Interviewer: The binder, an antibody Fv, covers a surface of strands and loops on a DUF2283 domain-containing protein from Bacillus badius.

The target sequence is: MKKTSQITYDSFAEMGYFYLLSPLADDILSTEELDHNDEIMLDIGRQVPIIGIEFEGETAKKIAPFSGKNKIFKEIVLNSGETIFSFRLSDLPSKQSVKHKNIDSVVFHFADNNYQEFSGIDIIDIKLYLKEYLIQQNNDNTYI

The starting heavy (HC) and light (LC) chains are: VH: QVQLQQSGPELEKPGASVKISCKASGYTSRSYYMNWVKQSHGKSLEWIGLIVTSSGKTSYNQKFRGKATLTVDKSSSTAYMDLLSLTSEDSAVYFCARGDIFYHVYVYWGSGTPVTVSS VL: DIELTQSPAIMSASPGEKVTMTCSASSSISYIHWYQQKSGTSPKRWIYDISGHLSGVPGRFSGSGSGNSYSLTISSVEAEDDATYYCQQFSPPHDTFGSGTKVEIK

Here is the predicted structure of the unmutated complex.
């Protein structure tokens, strides 16, 4: 049986999706555009702030190479000692970032000054999300 | 909640054309499929085609090419299906349904538009 | 090009009975969905991706299968299960629905 991947791309619709939570784990309460980039839509959840991200247009094409992948976040310890979950499309440095006005826990990064070159996602409040869903674990035998 | 409100019943003569509407309200995404499905005499379901509501890109069941034309008006969140050159074989209930692009399951359905073609 | 054939076309059952209906594909498919439709209403999503339950679907329903043969089972039917059940597959960018199985509860 085929499991739904964390990242998907539909080449016919030219639409991408990035799950931050298992598709059946929460209900979508609303869908809202990300400030500064209308090709990125946020699916707002009840249990977690953001269930997943809808991508359109040229931004969707940037995530297409990642289609079919799972557990692609990395655990990063900041200089402050804080741990975040981080995903990046490339090695390009972030030049701009934005978050939903009411959601501090997830940050969207862009490699340009005009918010057009989406480059990654950071989950700041990691206790709201399941590490086992987002990050490859060292003990694969616990995957049942 | 997404709701799909379809236009009302149609009674037509052979050779006429009809345009059926499907208006989405509630939660909506600009980039998702709207599907159209035919059901003859309360029997099997038959997929007609789909339209990507953000781009207007369409895909049709070969059987319905030249019979059905799908369009969308993004400003009113309304999808349309035109049925051309009606015959008695076109008498059916026509549903719109919002497909989950990633699960490919029809999560929301319209109430159906009955079309009757008298002979 | 894929045809889905459901069997039986019609069946009767008494409350508490186990019923099984099948969906056969003309060639091997990756996944299948099931819909419930009650008389005079629109179809309703029911089982997704062979065996997944959608919100509100009673636990007595289960799906199984692989390749070109799939089944929907109701372990102990109830009066509210009186409906027609359709299987569906999506081979992008085309969909196919099965012929339907009408379940009548006495």
């Amino acid at each position: 049986m085929k499991k739904t991947s964390q990242i998907t791309y539909d080449s016919f619709a030219e639409m991408g999706y990035f799950y931050l939570l298992s598709p059946l784990a929460d209900d979508i309460l609303s869908t809202e555009e990300l400030d500064h980039n209308d090709e990125i839509m946020l699916d707002i959840g009840r249990q977690v702030p953001i269930i997943g991200i809808e991508f359109e247009g040229e931004t969707a094409k940037k995530i297409a190479p990642f289609s079919g992948k799972n557990k692609i976040f990395k655990e990063i310890v900041l200089n402050s000692g804080e741990t975040i979950f981080s995903f990046r499309l490339s090695d390009l440095p972030s030049k701009q970032s934005v978050k939903h006005k009411n959601i501090d826990s997830v940050v969207f990064h862009f490699a340009d000054n005009n918010y057009q070159e989406f480059s990654g996602i950071d989950i700041i409040d990691i206790k709201l999300y399941l590490k086992e869903y987002l990050i490859q674990q060292n003990n694969d035998n616990t995957y049942i | 909640q997404v709701q799909l409100q379809q236009s009302g019943p149609e009674l037509e003569k052979p050779g006429a054309s009809v345009k059926i509407s499907c208006k989405a309200s509630g939660y909506t995404s600009r980039s998702y499929y709207m599907n159209w499905v035919k059901q003859s005499h309360g029997k099997s379901l038959e997929w007609i085609g789909l339209i990507v509501t953000s781009s207007g890109k369409t895909s049709y069941n070969q059987k319905f090419r030249g019979k059905a034309t799908l369009t969308v008006d993004k400003s009113s969140s309304t999808a349309y299906m035109d049925l051309l050159s009606l015959t008695s074989e076109d008498s059916a209930v026509y549903f719109c349904a919002r497909g989950d692009i990633f699960y490919h399951v029809y999560v929301y359905w319209g109430s159906g538009t009955p079309v009757t073609v008298s002979s | 090009d894929i045809e889905l054939t459901q069997s039986p076309a019609i069946m009767s059952a008494s409350p508490g009975e186990k019923v099984t209906m099948t969906c056969s594909a003309s060639s091997s498919i990756s996944y299948i969905h099931w819909y419930q439709q009650k008389s005079g209403t629109s179809p309703k999503r029911w089982i997704y991706d062979i065996s997944g339950h959608l919100s509100g679907v009673p636990g007595r329903f289960s799906g199984s299968g692989s390749g070109n043969s799939y089944s929907l089972t109701i372990s102990s039917v109830e009066a509210e299960d009186d409906a027609t059940y359709y299987c569906q597959q999506f081979s992008p960018p085309h969909d196919t629905f099965g012929s339907g199985t009408k379940v009548e509860i006495k």

Designer: Numbering is sequential along each chain, and residues without HC or LC are the target's. All structures here are modeled, so every binding effect is a prediction.

Interviewer: HC Tyr33 hydrogen-bonds to Asp10 and lies against Phe12 and Ala13. Is HC p.Tyr33Ala a neutral change?

Designer: No, it's predicted to be very detrimental. No reliable pose emerges, so the explanation is tentative, but alanine lacks both the hydroxyl and the ring.

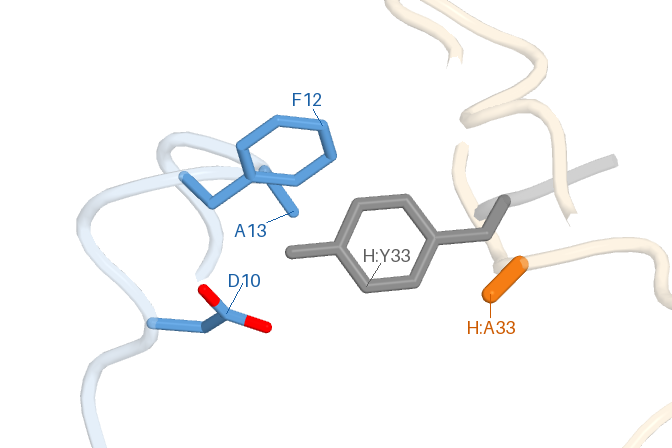
HC p.Tyr33Ala, with the old side chain gray, the new one orange, and target Asp10, Phe12 and Ala13 blue. Only one of the repeated predictions is pictured each time, with dashes for its possible hydrogen bonds; the text counts only contacts that most of the models share.

Interviewer: HC Tyr27 touches Ile28 and Thr31, and LC Tyr48 touches Leu24. Is HC p.Tyr27Ile with LC p.Tyr48Lys harmful or helpful?

Designer: Neither; the prediction is roughly neutral. The pose shifts and HC Ile27 makes no lasting contact, while LC Lys48 reaches Asp27 and the Pro23 backbone. Gains may offset losses.

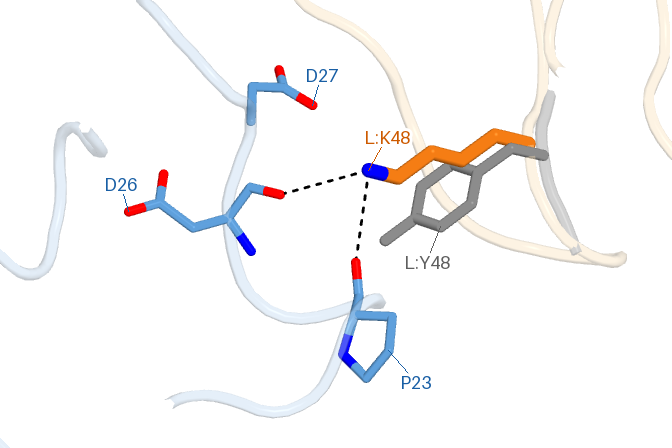
LC p.Tyr48Lys near Pro23 and Asp27, with the old binder superposed on the new pose.

Interviewer: HC Ile101, in CDR-H3, only grazes Met15. True or false: HC p.Ile101Arg would boost affinity.

Designer: True, predicted affinity goes up, and this variant becomes the parent sequence. Arginine lies against Tyr17 and forms salt bridges with Asp43 and Glu54. A long, positive side chain seems to suit this acidic patch.

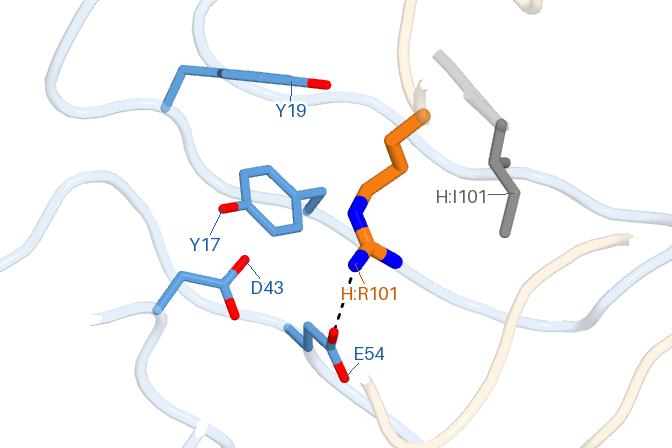
HC p.Ile101Arg near Tyr17, Asp43 and Glu54, with the old binder superposed on the new pose.

Interviewer: HC Tyr103 rests on Pro23 and Leu24. How would binding shift with HC p.Tyr103Val?

Designer: It would likely weaken. Valine only skims Thr4, Tyr19 and Pro23, probably being too short to cover this hydrophobic loop.

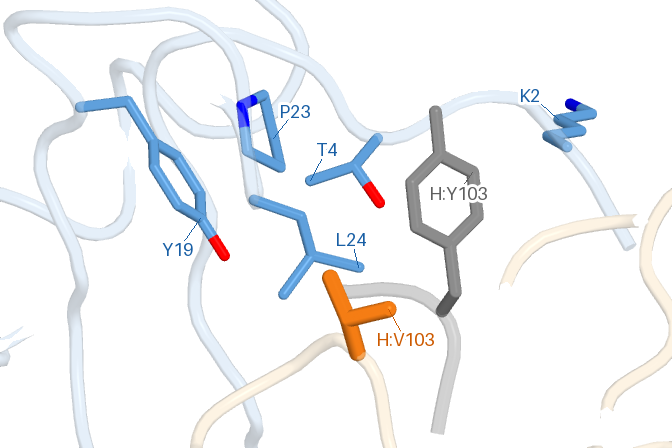
HC p.Tyr103Val near Thr4, Tyr19, Pro23 and Leu24.

Interviewer: HC Tyr27 touches Ile28, Ser30 and Thr31, HC Ser59 grazes Phe12, and HC Arg101 bridges Asp43 and Glu54. Sort the combination of HC p.Tyr27Ile, p.Ser59Ile and p.Arg101Lys: stronger, weaker or no change.

Designer: No predicted change. HC Ile27 keeps only Thr31, and HC Lys101 touches Tyr17 and Glu54 without salt bridges. HC Ile59 settles against Phe12, perhaps compensating.

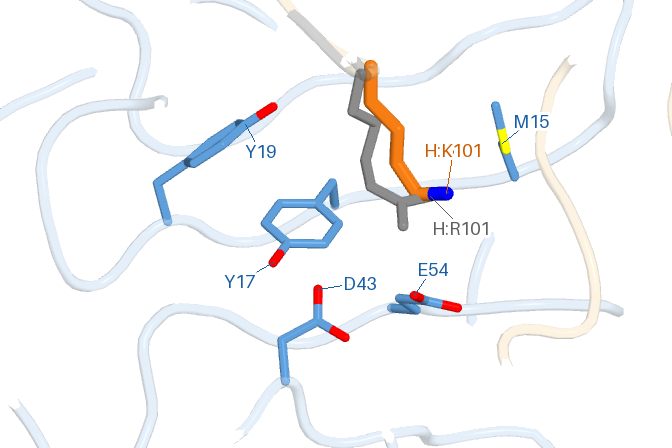
HC p.Arg101Lys near Tyr17, Asp43 and Glu54.

Interviewer: HC Thr28 brushes Thr31, HC Ser55 has no stable contact, and LC Pro93 meets Phe12. What do HC p.Thr28Asn, HC p.Ser55Asn and LC p.Pro93Tyr do to the complex?

Designer: They strengthen it in the model, and all three enter the parent sequence. HC Asn28 still just brushes Thr31, HC Asn55 hydrogen-bonds to the Phe12 backbone, and LC Tyr93 retains Phe12 while hydrogen-bonding to Asp10. Either new bond could help; their effects can't be separated.

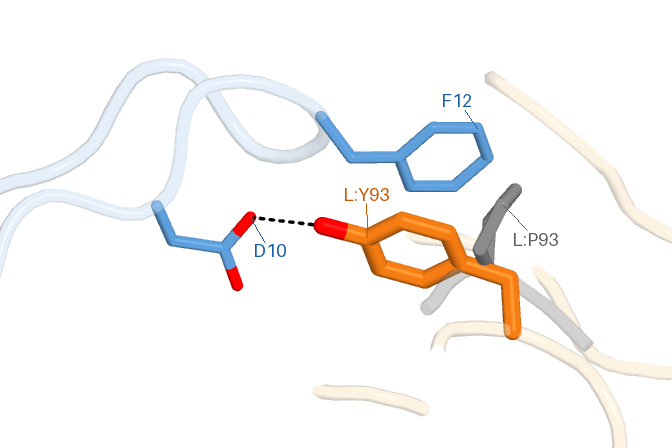
LC p.Pro93Tyr near Asp10 and Phe12.

Interviewer: Back to HC Tyr103, on Pro23 and Leu24. Is HC p.Tyr103Ala neutral?

Designer: No, it's predicted to be severely detrimental. Alanine has no consistent contact, and neighboring HC Phe102 loses Thr8. The ring may help seat the whole CDR-H3 loop.

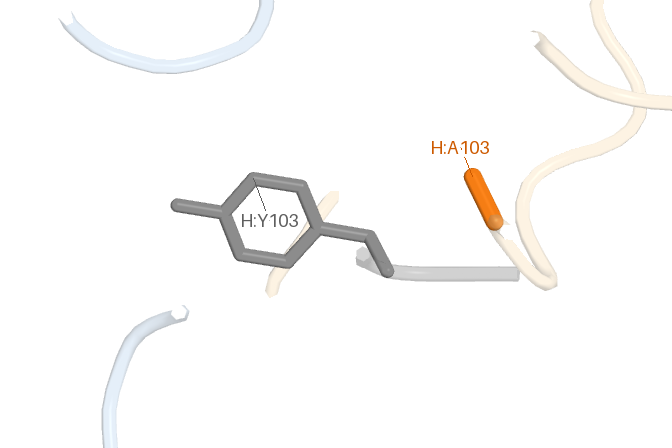
HC p.Tyr103Ala, with the old binder superposed on the new pose.

Interviewer: HC Arg101 engages Tyr17, Asp43 and Glu54. Is HC p.Arg101Val harmful or helpful?

Designer: Harmful, by prediction. Valine touches Met15 and Tyr17 but, like the original isoleucine, offers the carboxylates no opposite charge, which probably explains the drop.

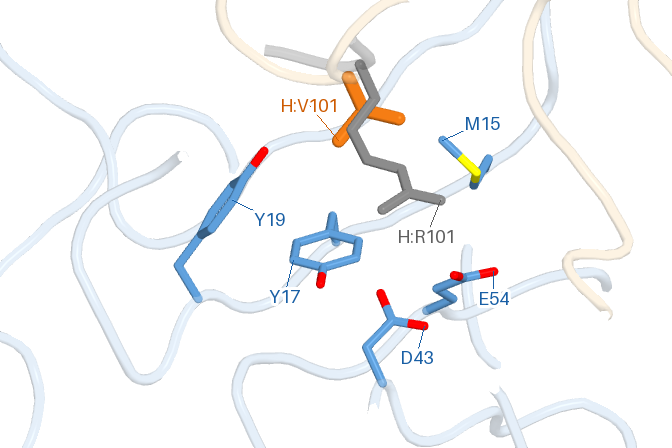
HC p.Arg101Val near Met15, Tyr17, Asp43 and Glu54.

Interviewer: HC Asn55 bonds to the Phe12 backbone, LC Tyr48 rests on Leu24, and LC Leu54 grazes it. True or false: HC p.Asn55Lys with LC p.Tyr48Val and p.Leu54Met would boost affinity.

Designer: False; predicted affinity goes down. HC Lys55 merely skims Ala13 and Glu14, and both LC replacements only brush Leu24. Hydrogen bonds to Glu54 and the Phe12 backbone disappear, so the cost may be shared.

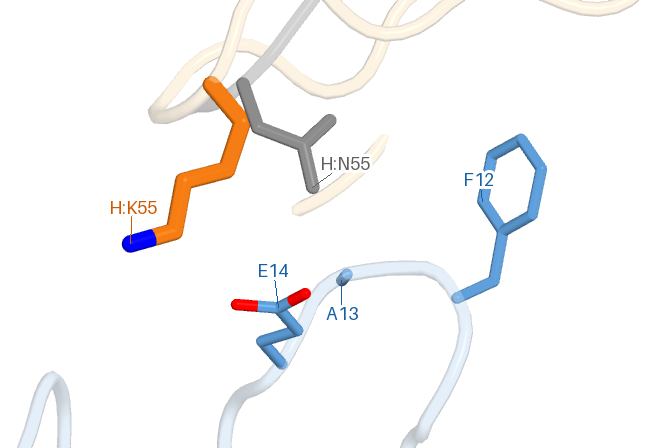
HC p.Asn55Lys near Phe12, Ala13 and Glu14.

Interviewer: HC Tyr27 touches Ile28 and Ser30, and HC Asn55 has its Phe12 bond. How would binding shift with HC p.Tyr27Phe and p.Asn55Arg?

Designer: It would likely weaken. HC Phe27 keeps only Ser30. HC Arg55 gains a salt bridge with Glu14, but the same hydrogen bonds vanish. A compact amide may fit better here, though neither variant isolates that substitution.

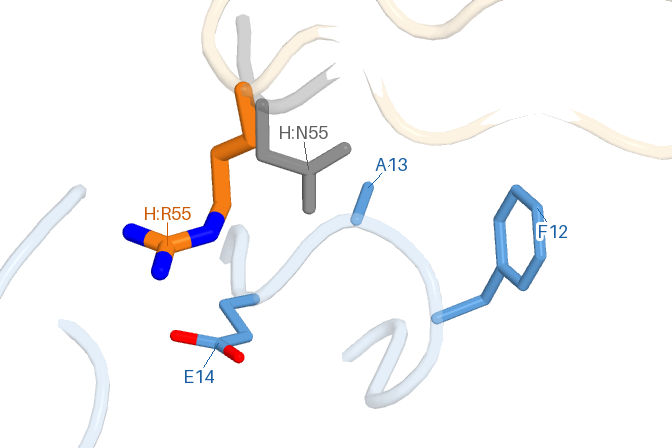
HC p.Asn55Arg near Phe12, Ala13 and Glu14.

Interviewer: HC Tyr33 bonds to Asp10, and HC Tyr103 covers Pro23 and Leu24. Where do HC p.Tyr33Asn and p.Tyr103Leu fall together: stronger, weaker or no change?

Designer: A much weaker binder, as modeled. HC Asn33 makes no lasting contact, and HC Leu103 hardly reaches its loop. Polarity or hydrophobicity alone seems insufficient, though the blame can't be divided.

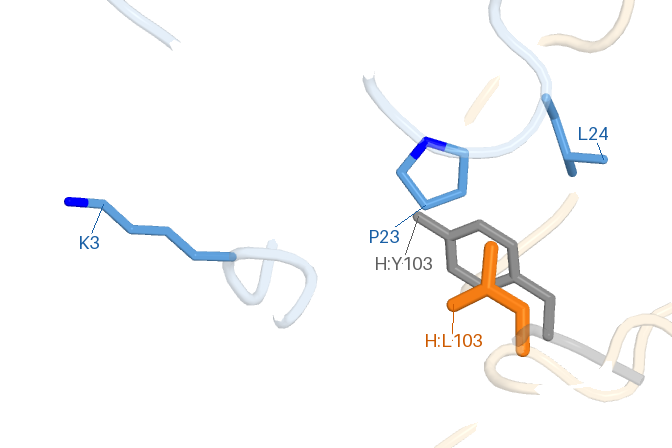
HC p.Tyr103Leu near Lys3, Pro23 and Leu24.

Interviewer: LC Tyr31 lies against Lys3. What does LC p.Tyr31Val do to the complex?

Designer: Nothing notable in the prediction. Valine loses the contact, suggesting it contributes little.

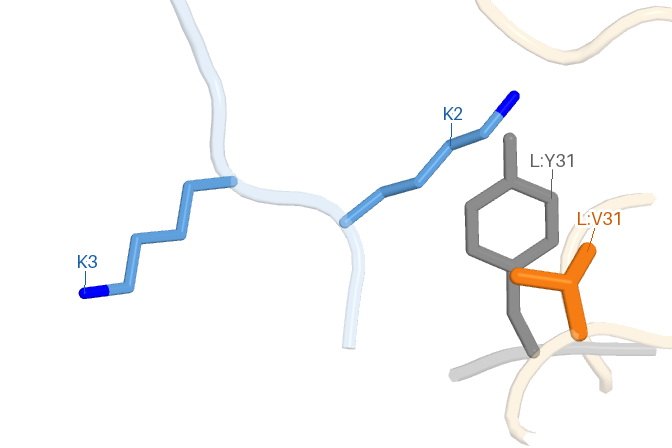
LC p.Tyr31Val near Lys2 and Lys3.

Interviewer: HC Leu50 just brushes Phe12. Is HC p.Leu50Val neutral?

Designer: Yes, predicted neutral. Valine falls short of Phe12, and HC Lys57 loses its backbone bond there, but other side chains around that ring probably suffice.

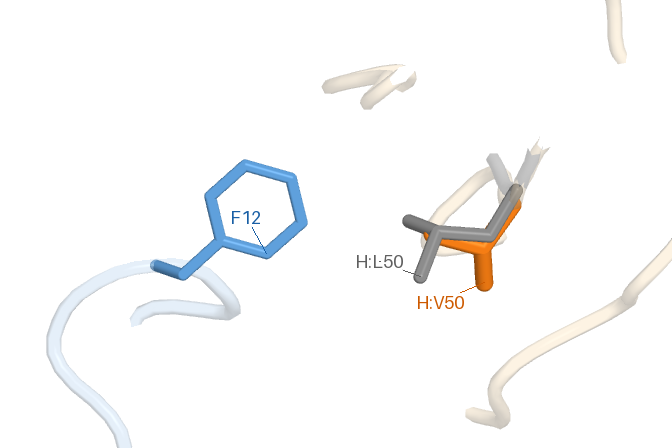
HC p.Leu50Val near Phe12.

Interviewer: HC Thr58 grazes Phe12, HC Asp100 rests on Leu24, and LC Leu54 brushes Leu24. Are HC p.Thr58Ser, HC p.Asp100Asn and LC p.Leu54Gln together harmful or helpful?

Designer: Very harmful, the model suggests. HC Ser58 still grazes Phe12, HC Asn100 moves to Ile28, and LC Gln54 loses touch. Bonds from the HC backbone to Glu54 also go. Disturbed packing around Leu24 may contribute, but the contacts don't fully explain so large a drop.

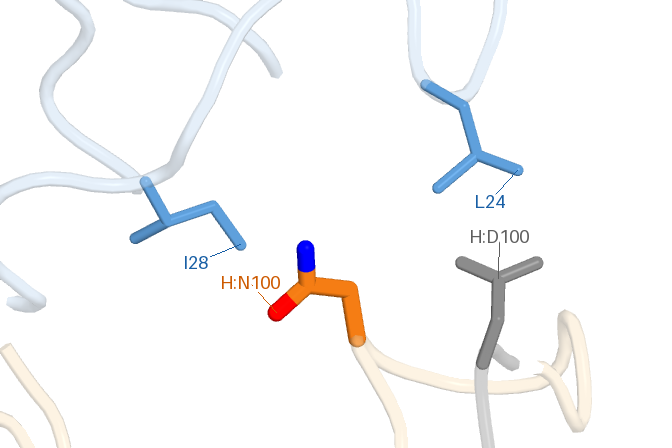
HC p.Asp100Asn near Leu24 and Ile28.

Interviewer: HC Thr58 grazes Phe12, and LC Ser30 grazes Lys3. True or false: HC p.Thr58Ser with LC p.Ser30Ile would boost affinity.

Designer: False; predicted affinity stays level, although HC Arg101 loses its Asp43 bridge. HC Ser58 keeps its light touch and LC Ile30 has none. This points toward the other two substitutions in the previous variant's decline.

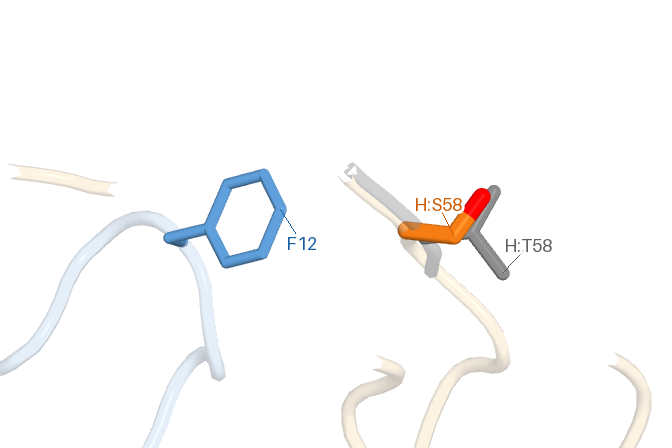
HC p.Thr58Ser near Phe12.

Interviewer: HC Ser31 touches Met15 and bonds to Glu54 through its backbone. HC Lys57 lies on Phe12, bonds to its backbone and pairs with Glu14. How would binding shift with HC p.Ser31Tyr and p.Lys57Arg?

Designer: It would probably strengthen, and both join the parent sequence. HC Tyr31 spreads over Asp10, Ala13 and Met15. HC Arg57 gives up Glu14 but bonds to the Ser11 and Phe12 backbones, while HC Ser54 gains Ala13 and Met15. The pair plausibly encloses this loop more fully.

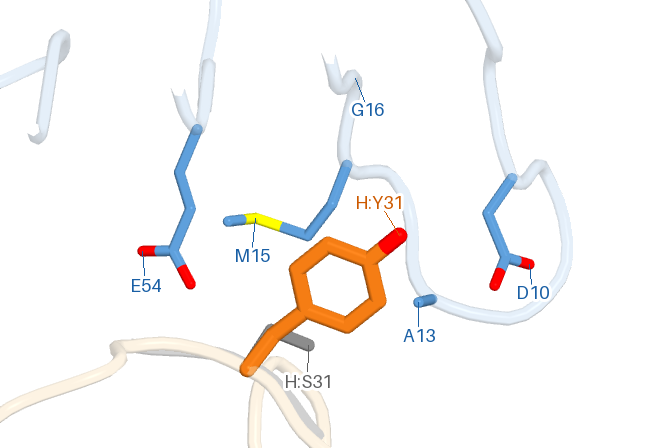
HC p.Ser31Tyr near Asp10, Ala13, Met15 and Glu54.

Interviewer: Which design is best overall?

Designer: That one, with a confidently modeled interface and far better predicted binding than the start. It carries HC p.Thr28Asn, p.Ser31Tyr, p.Ser55Asn, p.Lys57Arg and p.Ile101Arg, plus LC p.Pro93Tyr.

Its sequence is: VH: QVQLQQSGPELEKPGASVKISCKASGYNSRYYYMNWVKQSHGKSLEWIGLIVTSNGRTSYNQKFRGKATLTVDKSSSTAYMDLLSLTSEDSAVYFCARGDRFYHVYVYWGSGTPVTVSS VL: DIELTQSPAIMSASPGEKVTMTCSASSSISYIHWYQQKSGTSPKRWIYDISGHLSGVPGRFSGSGSGNSYSLTISSVEAEDDATYYCQQFSPYHDTFGSGTKVEIK

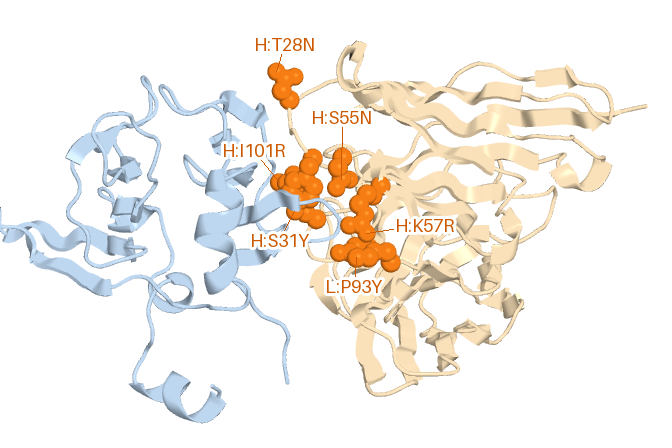
The final complex, with the target pale blue, the binder pale orange and the substituted side chains as orange spheres.

Interviewer: So what does this target want?

Designer: The predictions favor tyrosine at HC 33 for Asp10 and Phe12, tyrosine at HC 103 for Pro23 and Leu24, and a long, positive side chain at HC 101, best supported as arginine, facing Asp43 and Glu54. With less certain individual credit, they favor tyrosines at HC 31 and LC 93, and HC Asn55 and HC Arg57 bonding to the backbone around Phe12. Contacts with Lys3 look dispensable. The predictions discourage shrinking HC Tyr33 or HC Tyr103, placing short hydrophobic residues at HC 101 and, more tentatively, putting long positive ones at HC 55 or altering HC Asp100 and LC Leu54 together.